The target is large ribosomal subunit protein uL23 from Planctomycetota.

Target sequence: MRDPRQIVLRPLLNEKGELLKQRVRAYPFEVAVSATKIEIRNAIEQIFDNVKVVAVRTMMRKGKMRRLRYKTGRTRHWKRALVFLSPDSTIDM

Starting nanobody, numbered sequentially along the chain: QVQLVESGGGLVQPGGSLRLSCAASGFTFSKYSMNWYRQVPGQGLEWVTSIFPGGFIFYADSVKGRFTVSRDNPKSTVSLQMNSLKPEDTGVYYCMAPDRIDSTVRHWGQGTQVTVSS

The predicted pose of the binder on its target:
Amino acid sequence: MRDPRQIVLRPLLNEKGELLKQRVRAYPFEVAVSATKIEIRNAIEQIFDNVKVVAVRTMMRKGKMRRLRYKTGRTRHWKRALVFLSPDSTIDM
Amino acid sequence: QVQLVESGGGLVQPGGSLRLSCAASGFTFSKYSMNWYRQVPGQGLEWVTSIFPGGFIFYADSVKGRFTVSRDNPKSTVSLQMNSLKPEDTGVYYCMAPDRIDSTVRHWGQGTQVTVSS
């Protein structure tokens, strides 16, 4: 098993992420592009105490368009994961 | 009664460093995740970093590599070492601990002002 810190890169703590947590107990994270749903589940359960993952959904996201002076470029593609927890589990953040 | 008190803010030139501290009381500190947020003028609250009881740490992309969070469980403190400060880092910095019993409750400090200006 890979180090959980290499699989789960950061939580996506924006306004949309907070609504997902409150309404459907779905926790959005950026994860390694190569990470599988099984690796993500195992990493989340290792990182956070007393957490049971019931589903993981992943999607590939295009990089952001950035403007530096008069040039436009795209950052690298990245992977988003939605981690769904059992009713008696939460991630405190 | 849960209390969080931030300190260590101040005025610093771009490229400088500051170390913020958050003293916690009223709960079993070692069991709580601790978080830093900032209020940037004209913007909403922005998440900066989180440190979990098991020692896992996450950083916002805007501060990664420049900021380092740490906790001292015996002293019930969390610290934020801020290096290579930019004017964009100016704001009021808050520490926050989510309540372990009521997941809708967040405990916030009063905040400490950080100003990065030439």

All structures and binding outcomes described here were predicted by a model, and none was measured.

The first design, F52Y+F58Y+R100L, was expected to be a much weaker binder than the starting baseline. In that baseline, CDR2 residue F58 lay against target V8, L9, R10, P11, I47 and F48, while F52 met target F48 and M93. R100 in CDR3 only grazed target D92. The model could not place the mutant reliably. Both tyrosines brought hydroxyls to largely nonpolar surfaces, a possible cost, though no mutation was isolated.

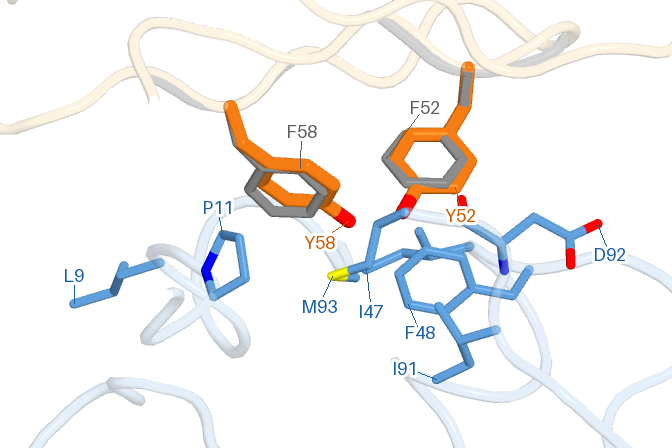
F58Y and F52Y laid onto the earlier pose near target L9, P11, I47, F48 and M93, with old side chains gray, new ones orange and target residues blue. These views use one predicted model apiece and draw its polar contacts as dashes; the text goes by what most predictions agree on, which may be fewer bonds.

With F52H+F56Y, predicted affinity fell. F56, also in CDR2, had rested against target P4, R5 and I47, and the mutant's binding position was uncertain. Histidine is more polar than phenylalanine and may have suited target F48 and M93 less well, but its effect could not be separated from that of the tyrosine.

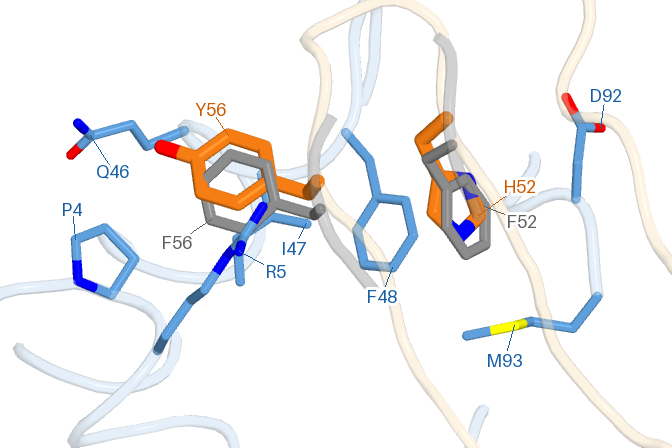
F56Y and F52H with target P4, R5, I47, F48 and M93.

F58Y+Y59F was predicted to weaken binding greatly. No dependable complex emerged. Since binder Y59 had only brushed target R10, suspicion fell mainly on position 58, where a hydroxyl might crowd the patch around target P11 and I47 or be buried without a partner.

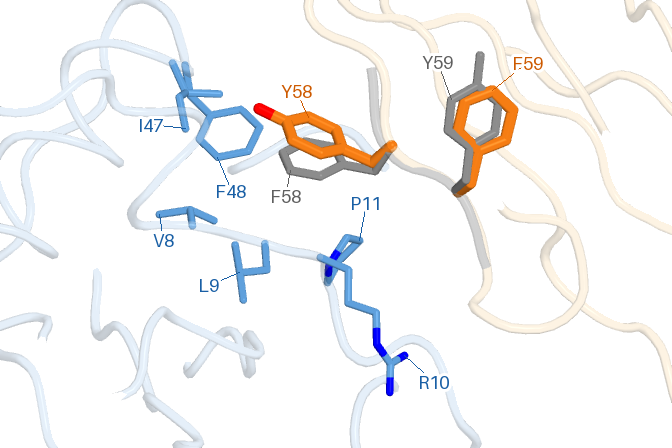
F58Y and Y59F laid onto the earlier pose beside target V8 to P11, I47 and F48.

S33T+F58D made the modelled interface deteriorate sharply, and the binder's placement was unresolved. S33 in CDR1 had hydrogen-bonded to the backbone of target D92, which threonine could in principle also do. Aspartate was the more drastic change, replacing a broad ring with a small charged group on a mostly hydrophobic patch.

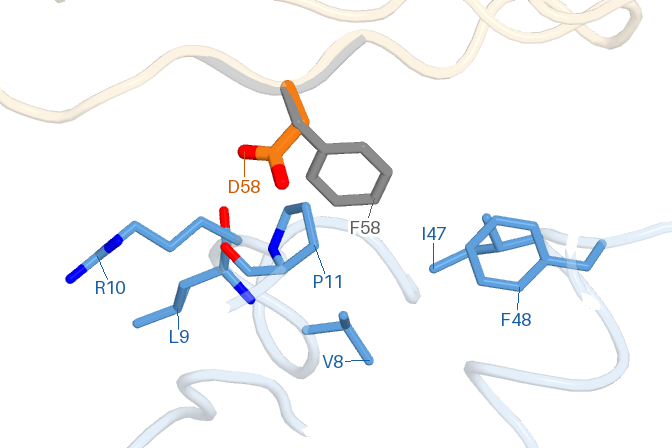
F58D laid onto the earlier pose beside target V8 to P11, I47 and F48.

For Y32S+F56Y, predicted affinity rose, and this design became the baseline. CDR1 position 32 made no persistent target contact before or after, and Y56 kept the contacts with target P4, R5 and I47. Framework residue W47 gained contact with target M93 as P98 in CDR3 lost it. These small shifts did not explain the gain, but tyrosine was evidently tolerated at 56.

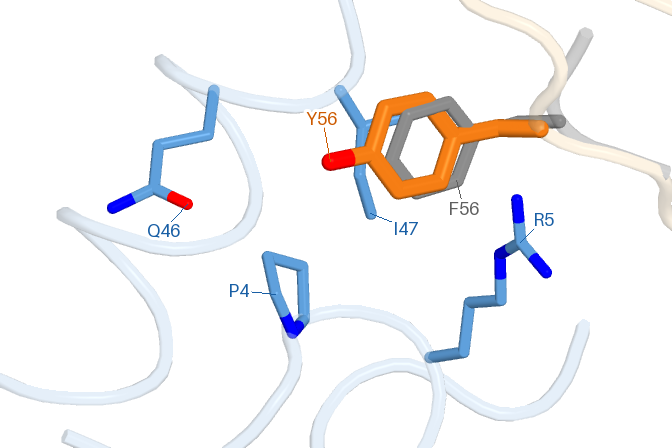
F56Y with target P4, R5, Q46 and I47.

P98R alone gave a far lower predicted affinity. The proline had sat against target D92, and the arginine variant could not be docked with confidence. Although a positive side chain seems a natural partner for aspartate, this background may not have accommodated its bulk or the loss of proline's rigidity.

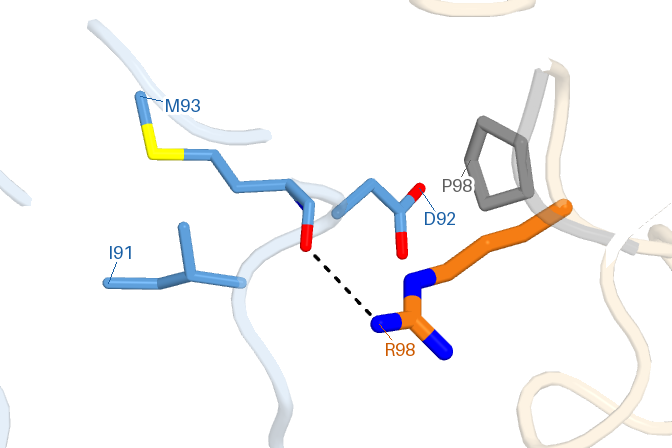
P98R with target I91, D92 and M93.

F52T+I101D+R106K left predicted affinity about the same, so the baseline stood. T52 still touched target F48 but no longer M93. Binder S33 and F58 picked up contact with that methionine, perhaps compensating, while W47 left it and took over from D61 in lying against target R10. In CDR3, position 101 stayed without a steady partner. K106 kept arginine's hydrogen bond to the target M93 backbone but sat near the like charge of target K21.

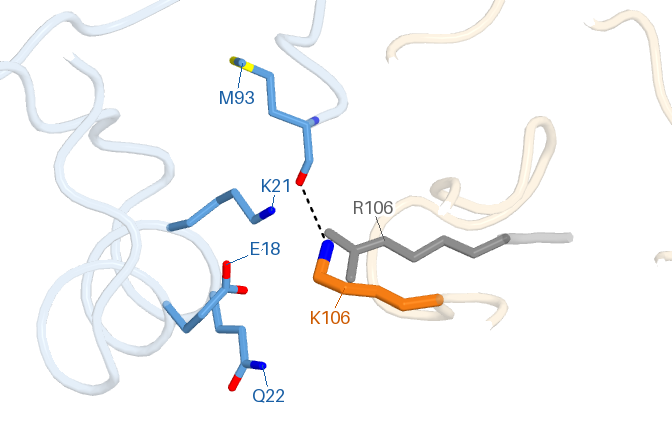
R106K with target E18, K21, Q22 and M93.

G54R was predicted to strengthen binding greatly and was carried into the baseline. The CDR2 glycine had made no lasting target contact. Arginine reached the backbone of target E45 and Q46 with hydrogen bonds, and lay against target D49, forming a salt bridge. Binder W47 lost its contact with target M93. The backbone carbonyls at the end of a helix and a neighbouring carboxylate make a good site for a guanidinium group, which probably explained the gain.

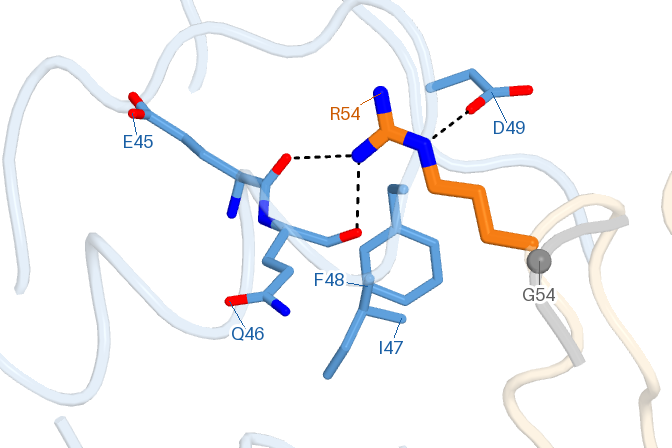
G54R with target E45, Q46, I47, F48 and D49.

With F58S+Y59Q, the modelled interface deteriorated badly. The model found no trustworthy arrangement of the two chains. Y59 had been peripheral, whereas serine at 58 was presumably too small and polar to cover the target surface from V8 to P11 and across to I47 and F48.

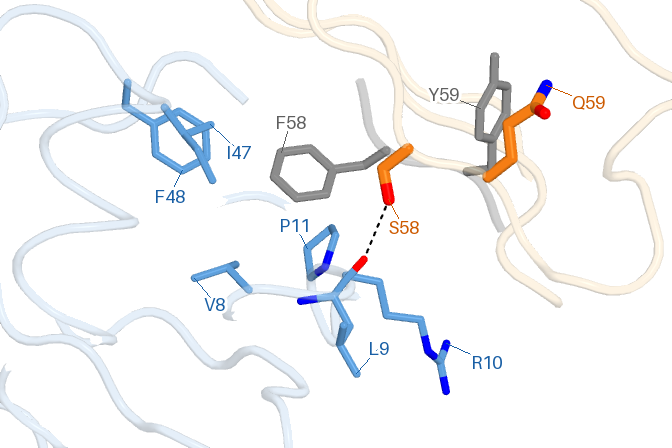
F58S and Y59Q with target V8 to P11, I47 and F48.

P53M+Y56Q+F58G was expected to bind much more weakly, and its position on the target was unclear. In the baseline, CDR2 residue P53 skimmed target D49, and Y56 had by now added a hydrogen bond to target Q46. Removing the rings at both 56 and 58 probably stripped away much of the loop's nonpolar contact.

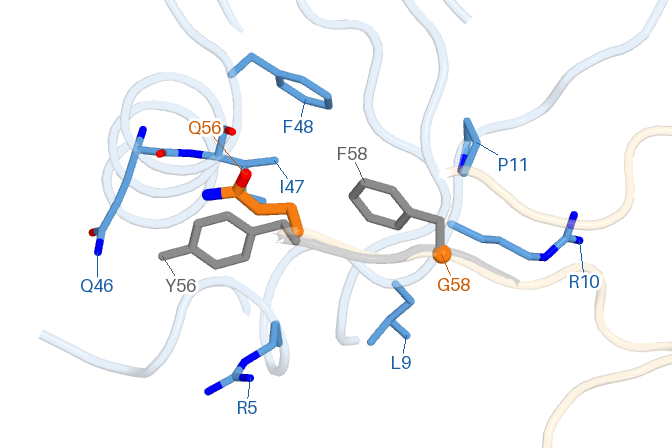
F58G and Y56Q laid onto the earlier pose near target R5, L9, P11, Q46, I47 and F48.

Predicted affinity fell steeply with I57A+P98R. R98 left target D92, formed a salt bridge with target E18, and both touched target M93 and hydrogen-bonded to its backbone, but it came close to the positive target K21. Binder S33 gained contacts with target D92, while N35 lost target M93 and R54 lost its bond to target E45. Position 57 in CDR2 had no steady contact either way. The losses and charge repulsion may have outweighed the new salt bridge.

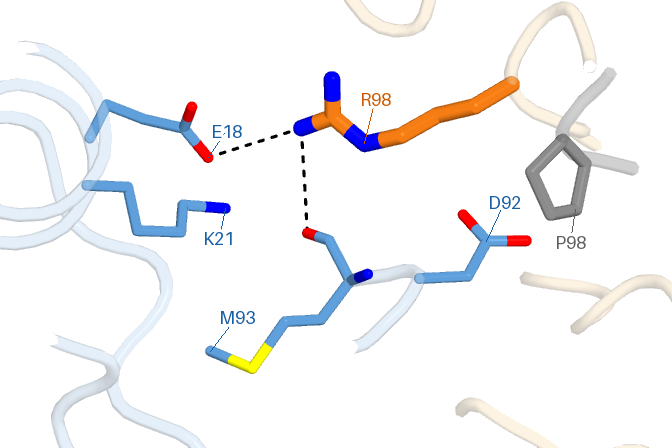
P98R with target E18, K21, D92 and M93.

R54K+S103P+T104S gave a much lower predicted affinity. K54 kept the salt bridge to target D49 and the backbone bond to target Q46, but lost the bond to E45 and the close fit against D49. In CDR3, P103 settled against target T90, which serine had only grazed, and position 104 remained without a stable contact. Lysine's single amino group may be unable to span as many acceptors as arginine, though the CDR3 mutations could also have contributed.

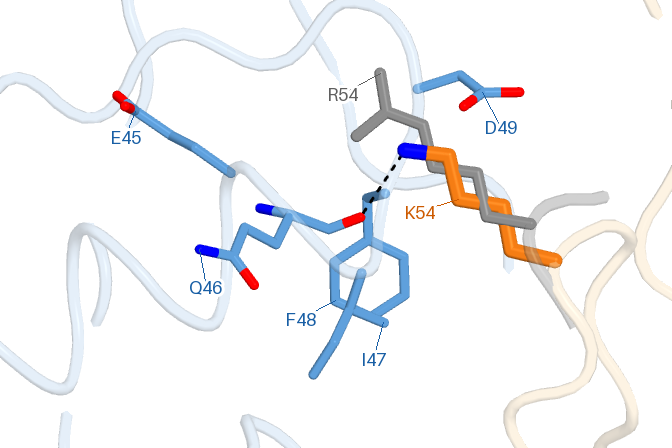
R54K with target E45, Q46, I47, F48 and D49.

R54T+R106N was predicted to weaken binding severely. T54 made only glancing contact with target D49, with no salt bridge or backbone bonds. N106 gave up the bond to target M93 and just reached target L13 and N14. The binder shifted, gaining contacts with target R10, P11 and Q22, while S33 lost target D92, N35 lost M93 and W47 lost P11. The shorter, neutral side chains apparently could not hold the original orientation.

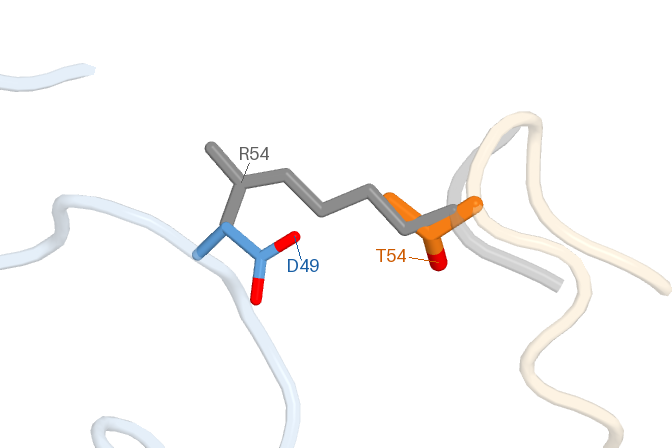
R54T beside target D49, with the old binder laid onto the new pose.

The design S33V+F52H+R54K was expected to be a far weaker binder. With no credible complex to inspect, the cause was uncertain. Valine lacks the hydroxyl that serine could offer target D92, histidine added polarity beside target F48 and M93, and lysine had already made a less complete set of bonds at 54.

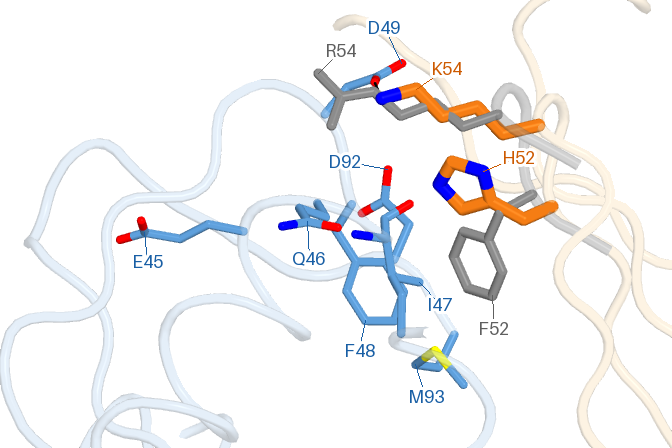
R54K and F52H with target E45, Q46, F48, D49 and M93.

For S50R+F52L+M96A, predicted affinity dropped a long way, and the model settled on no reliable placement. All the replaced residues had bordered target M93: S50 in CDR2 loosely, F52 and CDR3 residue M96 more closely. Adding a bulky charge while shrinking the nonpolar neighbours may have spoiled the methionine's surroundings.

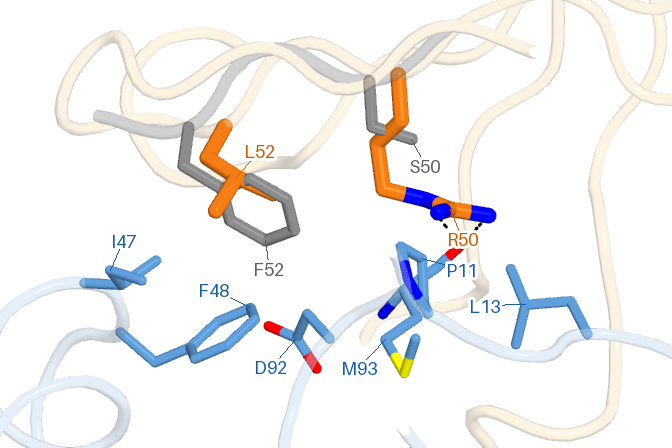
F52L and S50R with target P11, L13, F48 and M93.

F52T+R54K+S103P lowered predicted affinity. T52 only brushed target I47 and F48, K54 again missed the target E45 backbone, and P103 again met target T90. Binder N35 and M96 lost target M93, while F58 exchanged target F48 for M93. Because F52T had appeared earlier in a neutral design, the reduced bonding at 54 was a plausible cause, though not an isolated one.

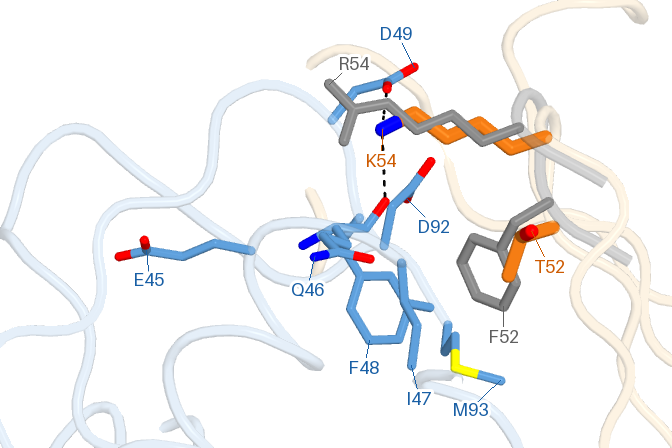
R54K and F52T with target E45 to D49 and M93.

F58K on its own was predicted to weaken binding drastically. The resulting complex was too uncertain to interpret. Lysine would replace a flat hydrophobic ring with a flexible positive chain near target R10. This single mutation gave the most direct evidence that F58 mattered, in agreement with every earlier design that had altered it.

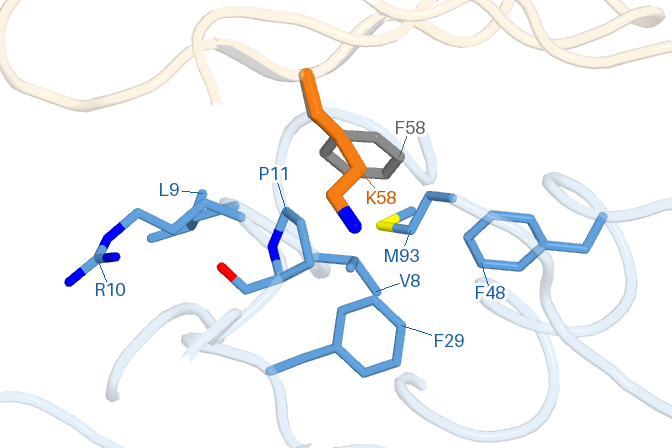
F58K laid onto the earlier pose near target V8 to P11, F48 and M93.

With N35L+P53L+Y56F, the modelled interface deteriorated markedly. L35 in CDR1 kept contact with target M93, and F56 stayed against target P4, R5 and I47 but could not hydrogen-bond to Q46. L53 pressed against target D49, while R54 lost its close fit there and its bond to target E45. F58 also lost target F48. The leucine at 53 may have crowded the arginine, adding to the cost of the missing hydroxyl.

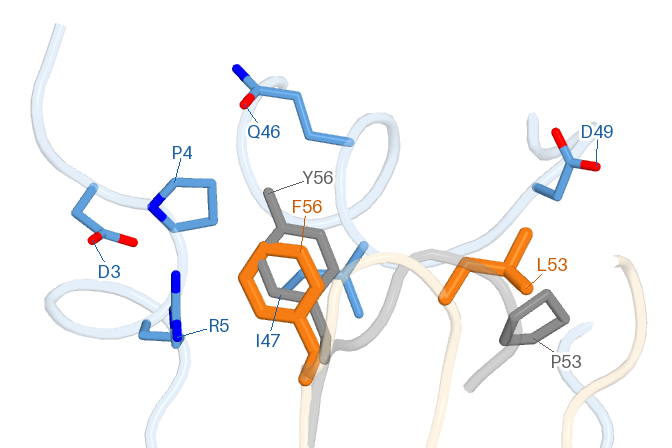
Y56F and P53L with target P4, R5, Q46, I47 and D49.

F52T+P53S+P98R raised predicted affinity and became the baseline. T52 hydrogen-bonded to the backbone of target I47 and still touched F48, while S53, like proline, only skimmed target D49. R98 lay against target D92 and bonded to the M93 backbone. Binder S33 traded its bond to the target D92 backbone for closer contact with that residue, including a bond from its own backbone. F58 lost target F48, and M96 lost target M93. Since both earlier P98R designs had fared badly, the smaller CDR2 residues may have allowed a fit that suited arginine, but the gain belonged to the combination.

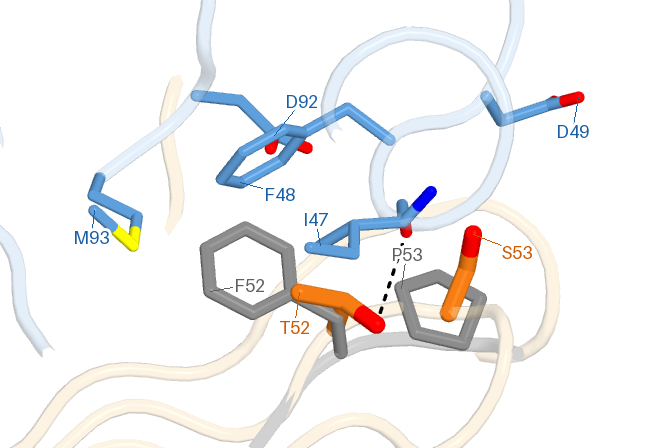
F52T and P53S with target I47, F48, D49, D92 and M93.

This design was the best overall, carrying Y32S+F52T+P53S+G54R+F56Y+P98R. It had a confidently modelled interface and a far higher predicted affinity than the starting nanobody.

Final sequence: QVQLVESGGGLVQPGGSLRLSCAASGFTFSKSSMNWYRQVPGQGLEWVTSITSRGYIFYADSVKGRFTVSRDNPKSTVSLQMNSLKPEDTGVYYCMARDRIDSTVRHWGQGTQVTVSS

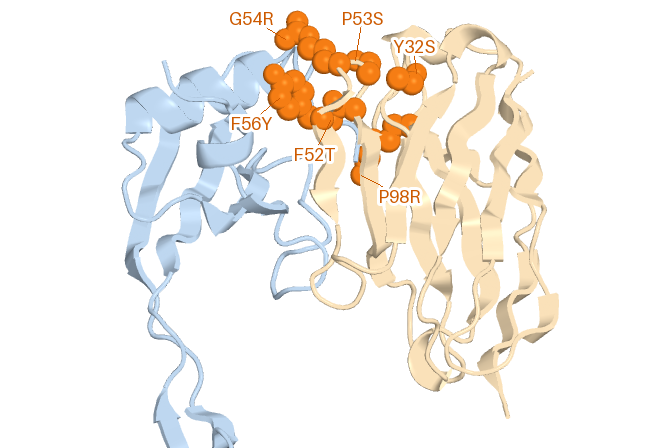
The whole final complex, with the target pale blue, the binder pale orange and side chains that differ from the start as orange spheres.

Against this target, the predictions favor a binder built around CDR2. They favor phenylalanine at 58 over target V8 to P11 and I47, arginine at 54 to join the target E45 and Q46 backbone with D49, and tyrosine at 56 to cover target P4, R5 and I47 while bonding to Q46. Framework W47 against target P11 and L13, and D61 paired with target R10, supported the modelled interface, although neither was mutated.

Around target D92 and M93, the best model used small polar residues at binder positions 33, 35 and 50, with S103 against nearby target T90. Arginine at 98 was favored only alongside T52 and S53. The predictions argue against replacing F58, even with tyrosine, and against shortening R54, even to lysine. With less certainty, because they came in combinations, they also disfavor histidine at 52, bulky residues at 50 or 53, and a new positive charge that ends up beside target K21.